A histidine on a helix near the end of the target chain, with an isoleucine and a valine close by, marks the site studied here. The target is a germin-like protein from flowering plants (Mesangiospermae), possibly just one domain of it, and the binder is a 94-residue minibinder. All structures are computed, and every verdict on binding is a prediction from a modeled interface, not a measurement.

Target sequence: MAGNMSNNQGSAVSAVNVAHIPGLNTLGISLARVDYAPYGQNPPHIHPRASEILTMLEGSLYVGFVTSNPENKLFSKVLNKGDVFVFPQGLIHFQFNTGDKEAIAIAALSSKNPGVITIANAVFGSTPSISDDILAKAFQVDKKIVDHVQAQF

Starting binder sequence: DDSDGPVLQTVPSLLRNKKGLGQVLAFIVMAMVGHAVKVRVRAGDKEVEFSFNPLKQSKEQMAETFKKLVDTIKSFLDRGMEVLVEVEVYELKN

Computed backbone of the complex, before any changes:
Amino acid sequence: MAGNMSNNQGSAVSAVNVAHIPGLNTLGISLARVDYAPYGQNPPHIHPRASEILTMLEGSLYVGFVTSNPENKLFSKVLNKGDVFVFPQGLIHFQFNTGDKEAIAIAALSSKNPGVITIANAVFGSTPSISDDILAKAFQVDKKIVDHVQAQF
Amino acid sequence: DDSDGPVLQTVPSLLRNKKGLGQVLAFIVMAMVGHAVKVRVRAGDKEVEFSFNPLKQSKEQMAETFKKLVDTIKSFLDRGMEVLVEVEVYELKN
């Protein structure tokens, strides 16, 4: 079943319907189809409990992950149909559709409960909010800028 | 200065409504850490550019520009337009 492109970032994640594969859940693997509208994305996020492997079915996708301190190195690539990319557990990563057509991928994760932390939601959209003074210092911006961002969550 | 080309140019982010605005704004703020940033906003035939350079602008000047950026995007969205937002990131050089 194709995912709906209606989310606010232009992507939709659908569990792959593998009905009557009773052993799948005990193997600690999950599988999803991801559909990306033109210019759609999964914004920077983390899977705390899983690594992810992604393969392209249609279109092109710009993907990457960033390593931990002190290197903070970006590993990125434009994937085309048939290309594969790995996102290591716990690292910030993203996927952006760079094209004007739909992109479709299959993602497998090394946990049936991988978790998701979307970086912007965690930093700016928590409840209760992280103090705008703390964030203004962290990002070296006026706290009015932080207030504008927080207001959108 | 920004005499060298960008160190990062994002793919455009497409906004059809205000629900995605927070993610885009958060990315811009995070990109501004230690960098100069240009943001290009396109809607229909219109294009507006906003620049953030902490070596050339005060924090107050950048906050005013950021407010104009937010207001511009919201105005286009309120008119029912789709909005493309592209971010270019530049090294700070003295």

The binder's first helix lies across target residues A120, F124, F139, V149 and Q152, while its second meets D142, I145 and H148. Its strands reach the target's Y39 and F96. Each trial makes replacements in the reference, meaning the best design so far, and is compared with it.

Trial 1. Binder F66, on the second helix, packs against target I145, H148 and V149. What does F66L do?

Prediction: Binding weakens greatly, and the starting design remains the reference. The model cannot place this binder with confidence, so there are no new contacts to inspect. Leucine is hydrophobic, but it probably cannot cover the surface that the larger, flat ring does.

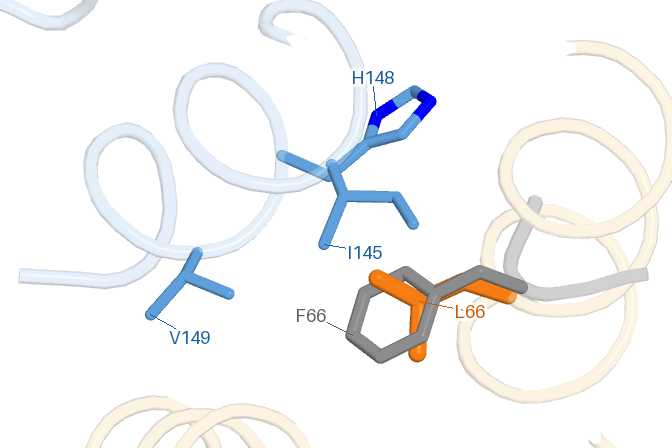
F66L beside target I145, H148 and V149, with the old side chain in gray, the new one in orange and target residues in blue. Each close-up shows one of several predicted models, with close polar atoms joined by dashes; the text goes by what most predictions agree on, which may be fewer bonds.

Trial 2. F66H puts a different ring where the binder's phenylalanine meets target I145, H148 and V149. How does it compare?

Prediction: F66H is also predicted to weaken binding sharply and is dropped. Again no reliable pose emerges. Histidine is flat but smaller and more polar, which may suit the nonpolar isoleucine and valine poorly.

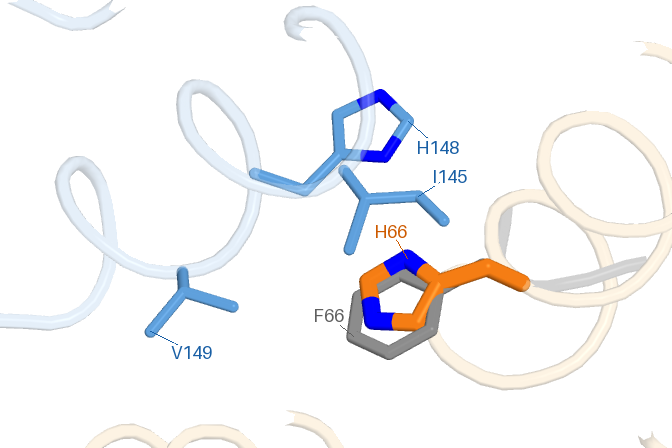
F66H with target I145, H148 and V149.

Trial 3. Binder M62, one turn earlier on that helix, only grazes target I145. What follows from M62Q?

Prediction: The replacement is predicted to strengthen binding, and it enters the reference. Q62 grazes I145 just as methionine did, so the contacts do not explain the gain. A polar side chain may simply be more at home at the edge of the interface.

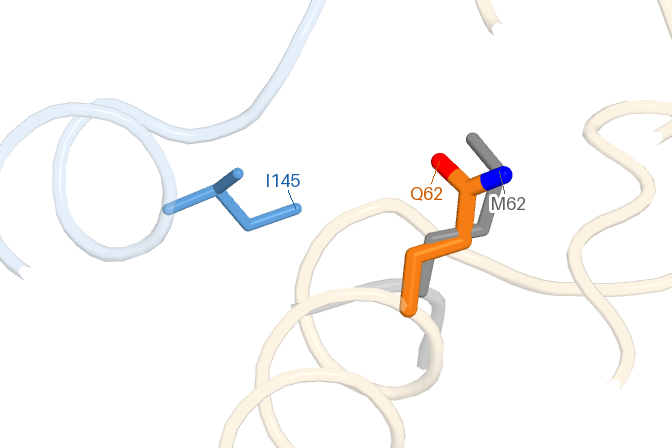
M62Q near target I145.

Trial 4. F66I places a branched side chain at the binder position that touches target I145, H148 and V149. What is the effect?

Prediction: Binding is expected to be far weaker, so F66 stays. The binder has no dependable placement. Taken with leucine and histidine, this suggests that the position needs size, flatness and nonpolar character together.

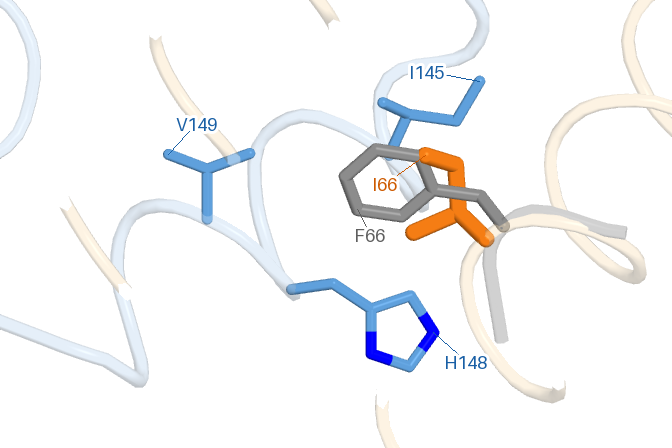
F66I with target I145, H148 and V149.

Trial 5. Binder A63, on the second helix, rests against target D142 in the reference. How does A63I fare?

Prediction: A63I is predicted to weaken binding and is not kept. I63 touches target D142, K144 and I145, and elsewhere binder K19 gains a backbone hydrogen bond with target N8. Wider contact is no advantage here, perhaps because a bulky nonpolar group crowds the charged aspartate and lysine.

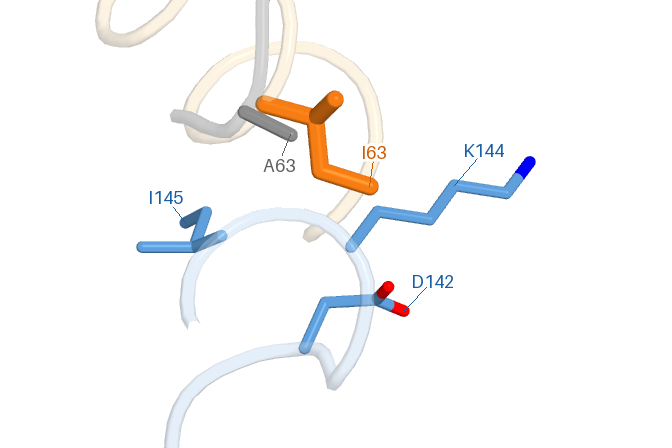
A63I with target D142, K144 and I145.

Trial 6. Binder M30, on the first helix, packs against target F139, and F66 against I145, H148 and V149. What happens with M30L/F66M?

Prediction: The pair brings a large loss in predicted binding, and neither replacement is carried forward. No trustworthy pose is found. The result resembles the earlier losses of F66, but this trial cannot divide the blame between the two positions.

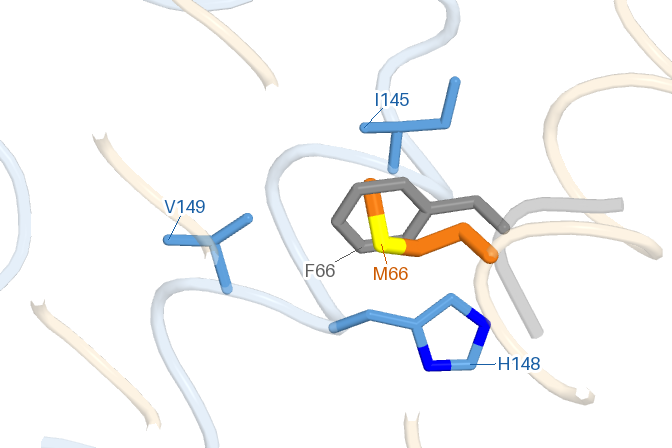
F66M, one replacement of the pair, with target I145, H148 and V149.

Trial 7. What does M30L do alone, where the binder's methionine lies against target F139?

Prediction: It is predicted to weaken binding, though less than the pair did, and M30 stays. L30 still packs against F139, but the flexible, unbranched methionine may fit the ring better. The milder loss suggests that F66M contributed substantially in trial 6.

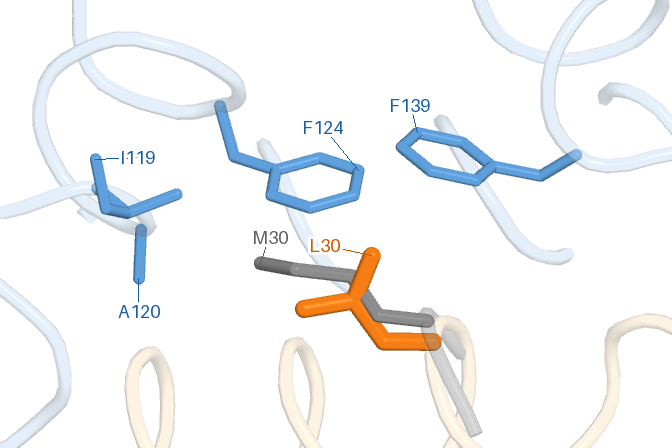
M30L among target I119, A120, F124 and F139.

Trial 8. Binder G22, on the first helix, is in faint contact with target V149, Q152 and F153. What comes of G22A?

Prediction: Binding is essentially unchanged, as is the reference. The added methyl group packs against Q152 and F153. There seems to be room for it, but no net benefit.

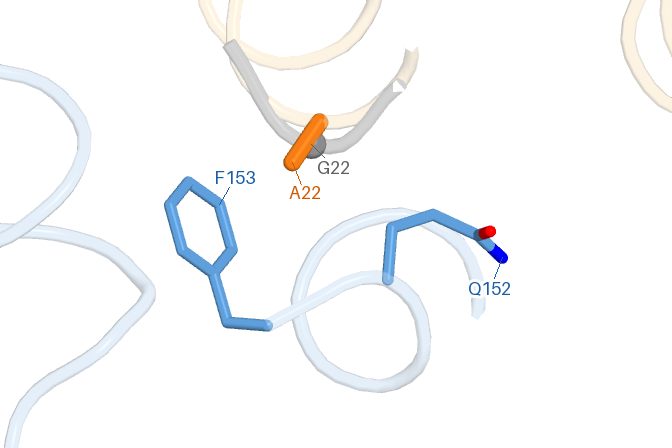
G22A with target Q152 and F153.

Trial 9. M30G/F66L alters the binder residue lying on target F139 along with the one lying on I145, H148 and V149. What is the outcome?

Prediction: Together they are predicted to weaken binding severely, and both are discarded. The model settles on no convincing pose. Glycine removes a side chain and tends to destabilize helices, but F66L alone already caused a large loss, so the cost of M30G is unknown.

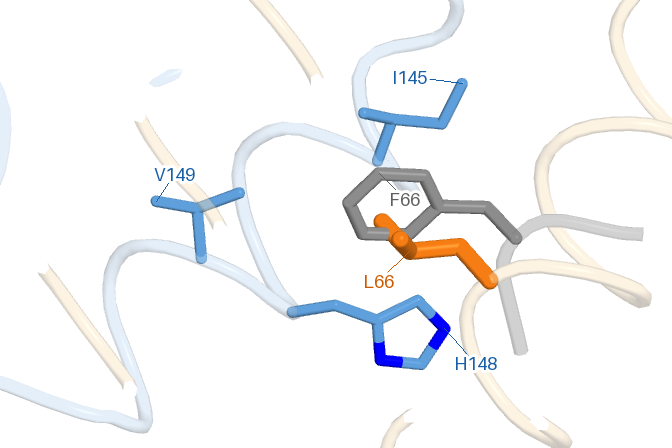
F66L, one replacement of the pair, with target I145, H148 and V149.

Trial 10. Binder V29, on the first helix, touches target F139 and V141. How does V29L compare?

Prediction: Modeled binding stays about level, and the reference keeps valine. L29 reaches target F124, F139, V141, I145, V146 and V149, while binder A26 picks up target F153. This hydrophobic patch evidently accepts either residue, and the contacts do not explain why the extra packing brings no gain.

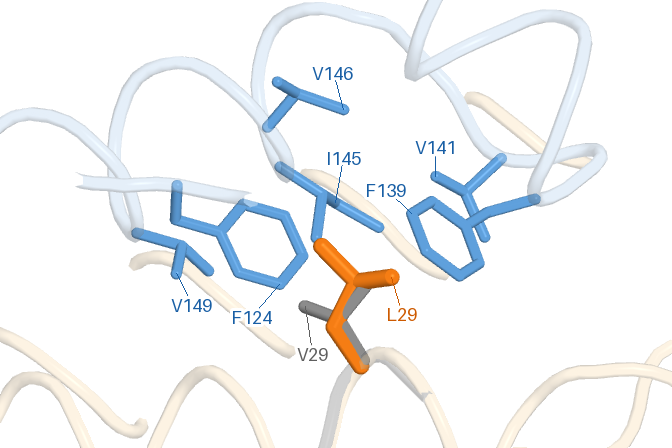
V29L among target F124, F139, V141, I145, V146 and V149.

Trial 11. Binder F27, also on the first helix, has no consistent contact with the target. What does F27Y change?

Prediction: F27Y is predicted to strengthen binding and joins M62Q in the reference. Y27 packs against target P43, P44 and A120. Aromatic rings often sit well against proline, and the hydroxyl may help this one settle at a partly exposed edge, although no hydrogen bond is seen.

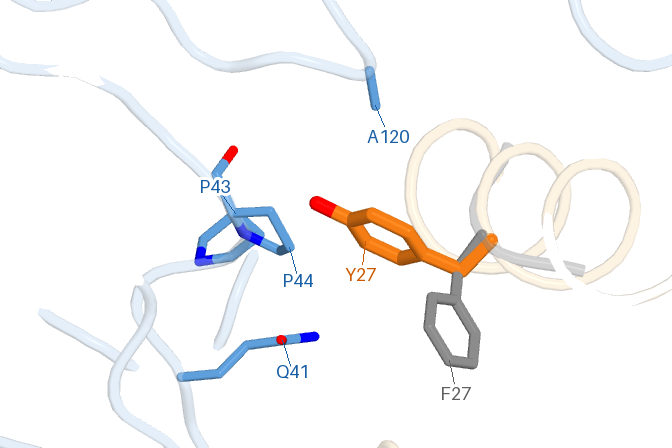
F27Y with target Q41, P43, P44 and A120.

Trial 12. Binder K67, next to F66, leans on target H148. What is the effect of K67Q?

Prediction: Binding is expected to stay much the same, so the replacement is not adopted. Q67 still packs against H148, and binder K19 gains a backbone hydrogen bond with target N8. The contact with the histidine apparently does not need a positive charge.

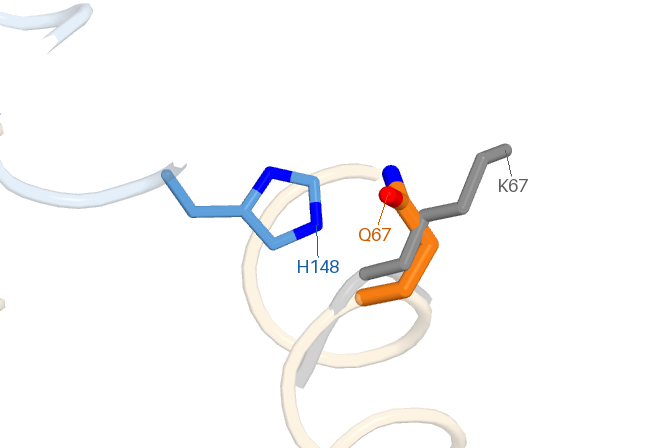
K67Q beside target H148.

Trial 13. Binder G20, early in the first helix, brushes target N8 and Q9. How does G20N fare?

Prediction: Weaker binding is predicted, and glycine stays. N20 packs against N8 and Q9 and forms a hydrogen bond to the backbone of N8. Binder Q23 also gains target A120 and F153, and binder M30 gains target I119. These additions do not account for the loss, though a side chain here may disturb the close approach to the target's loop.

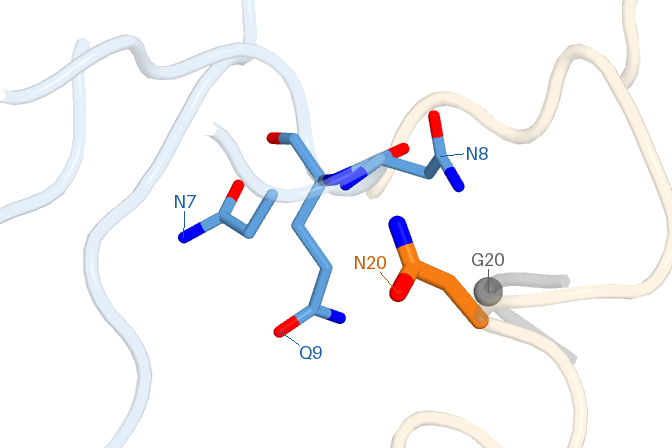
G20N with target N7, N8 and Q9.

Trial 14. Binder K59, near the start of the second helix, lightly touches target Q140, V141 and D142. What follows from K59P?

Prediction: K59P is predicted to weaken binding and is set aside. P59 retains only a faint contact with D142. Losing a positive charge near that aspartate could be the cause, as could the constraint proline puts on the backbone.

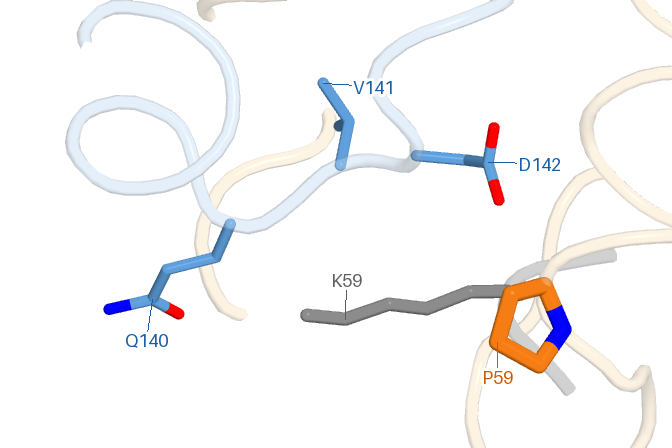
K59P near target Q140, V141 and D142.

Trial 15. Binder S13, on the first strand, skims target Y39, Q41 and F96, while K67 packs against H148. What does S13T/K67E do?

Prediction: The pair is predicted to strengthen binding and becomes the reference. T13 skims only Q41, E67 still packs against H148, and binder V29 loses its contact with target V141. The contacts offer no clear explanation. Threonine generally suits strands, and glutamate could pair favorably with histidine, but neither replacement is tested alone, so neither can take the credit.

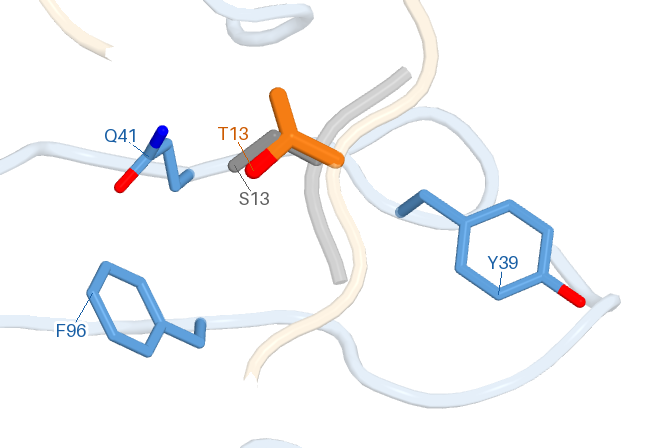
S13T, one replacement of the pair, with target Y39, Q41 and F96.

The best design overall carries S13T/F27Y/M62Q/K67E. It is predicted to bind far more strongly than the starting design, and its interface is modeled with confidence.

Final binder sequence: DDSDGPVLQTVPTLLRNKKGLGQVLAYIVMAMVGHAVKVRVRAGDKEVEFSFNPLKQSKEQQAETFEKLVDTIKSFLDRGMEVLVEVEVYELKN

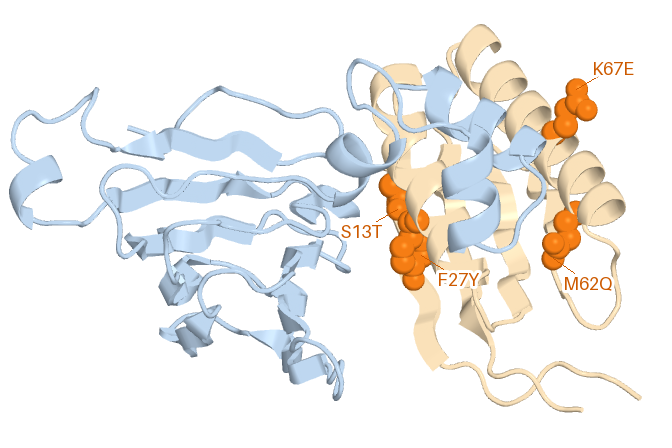
The final complex, with the target in pale blue, the binder in pale orange and the side chains that differ from the start as orange spheres.

For this target, the predictions most clearly favor phenylalanine at binder position 66, against target I145, H148 and V149. Every design lacking it loses its reliable pose. They also favor methionine over leucine at 30 against target F139, with valine or leucine at 29. Around these, binder L25 and A26 cover target V149, Q152, A120 and F124, binder Q23 hydrogen-bonds to target N121, and binder V11, P12 and L14 meet target F96 and Y39, though no trial varies those positions.

At the edges, the predictions favor glutamine at binder position 62 and tyrosine at 27, although the packing of Y27 is not among the final model's steady contacts. Threonine at 13 and glutamate at 67 are favored as a pair. Small residues suit positions 20 and 63, and either glycine or alanine serves at 22. The predictions argue against asparagine at 20, isoleucine at 63 and proline at 59, and against assuming that more contacts mean stronger binding.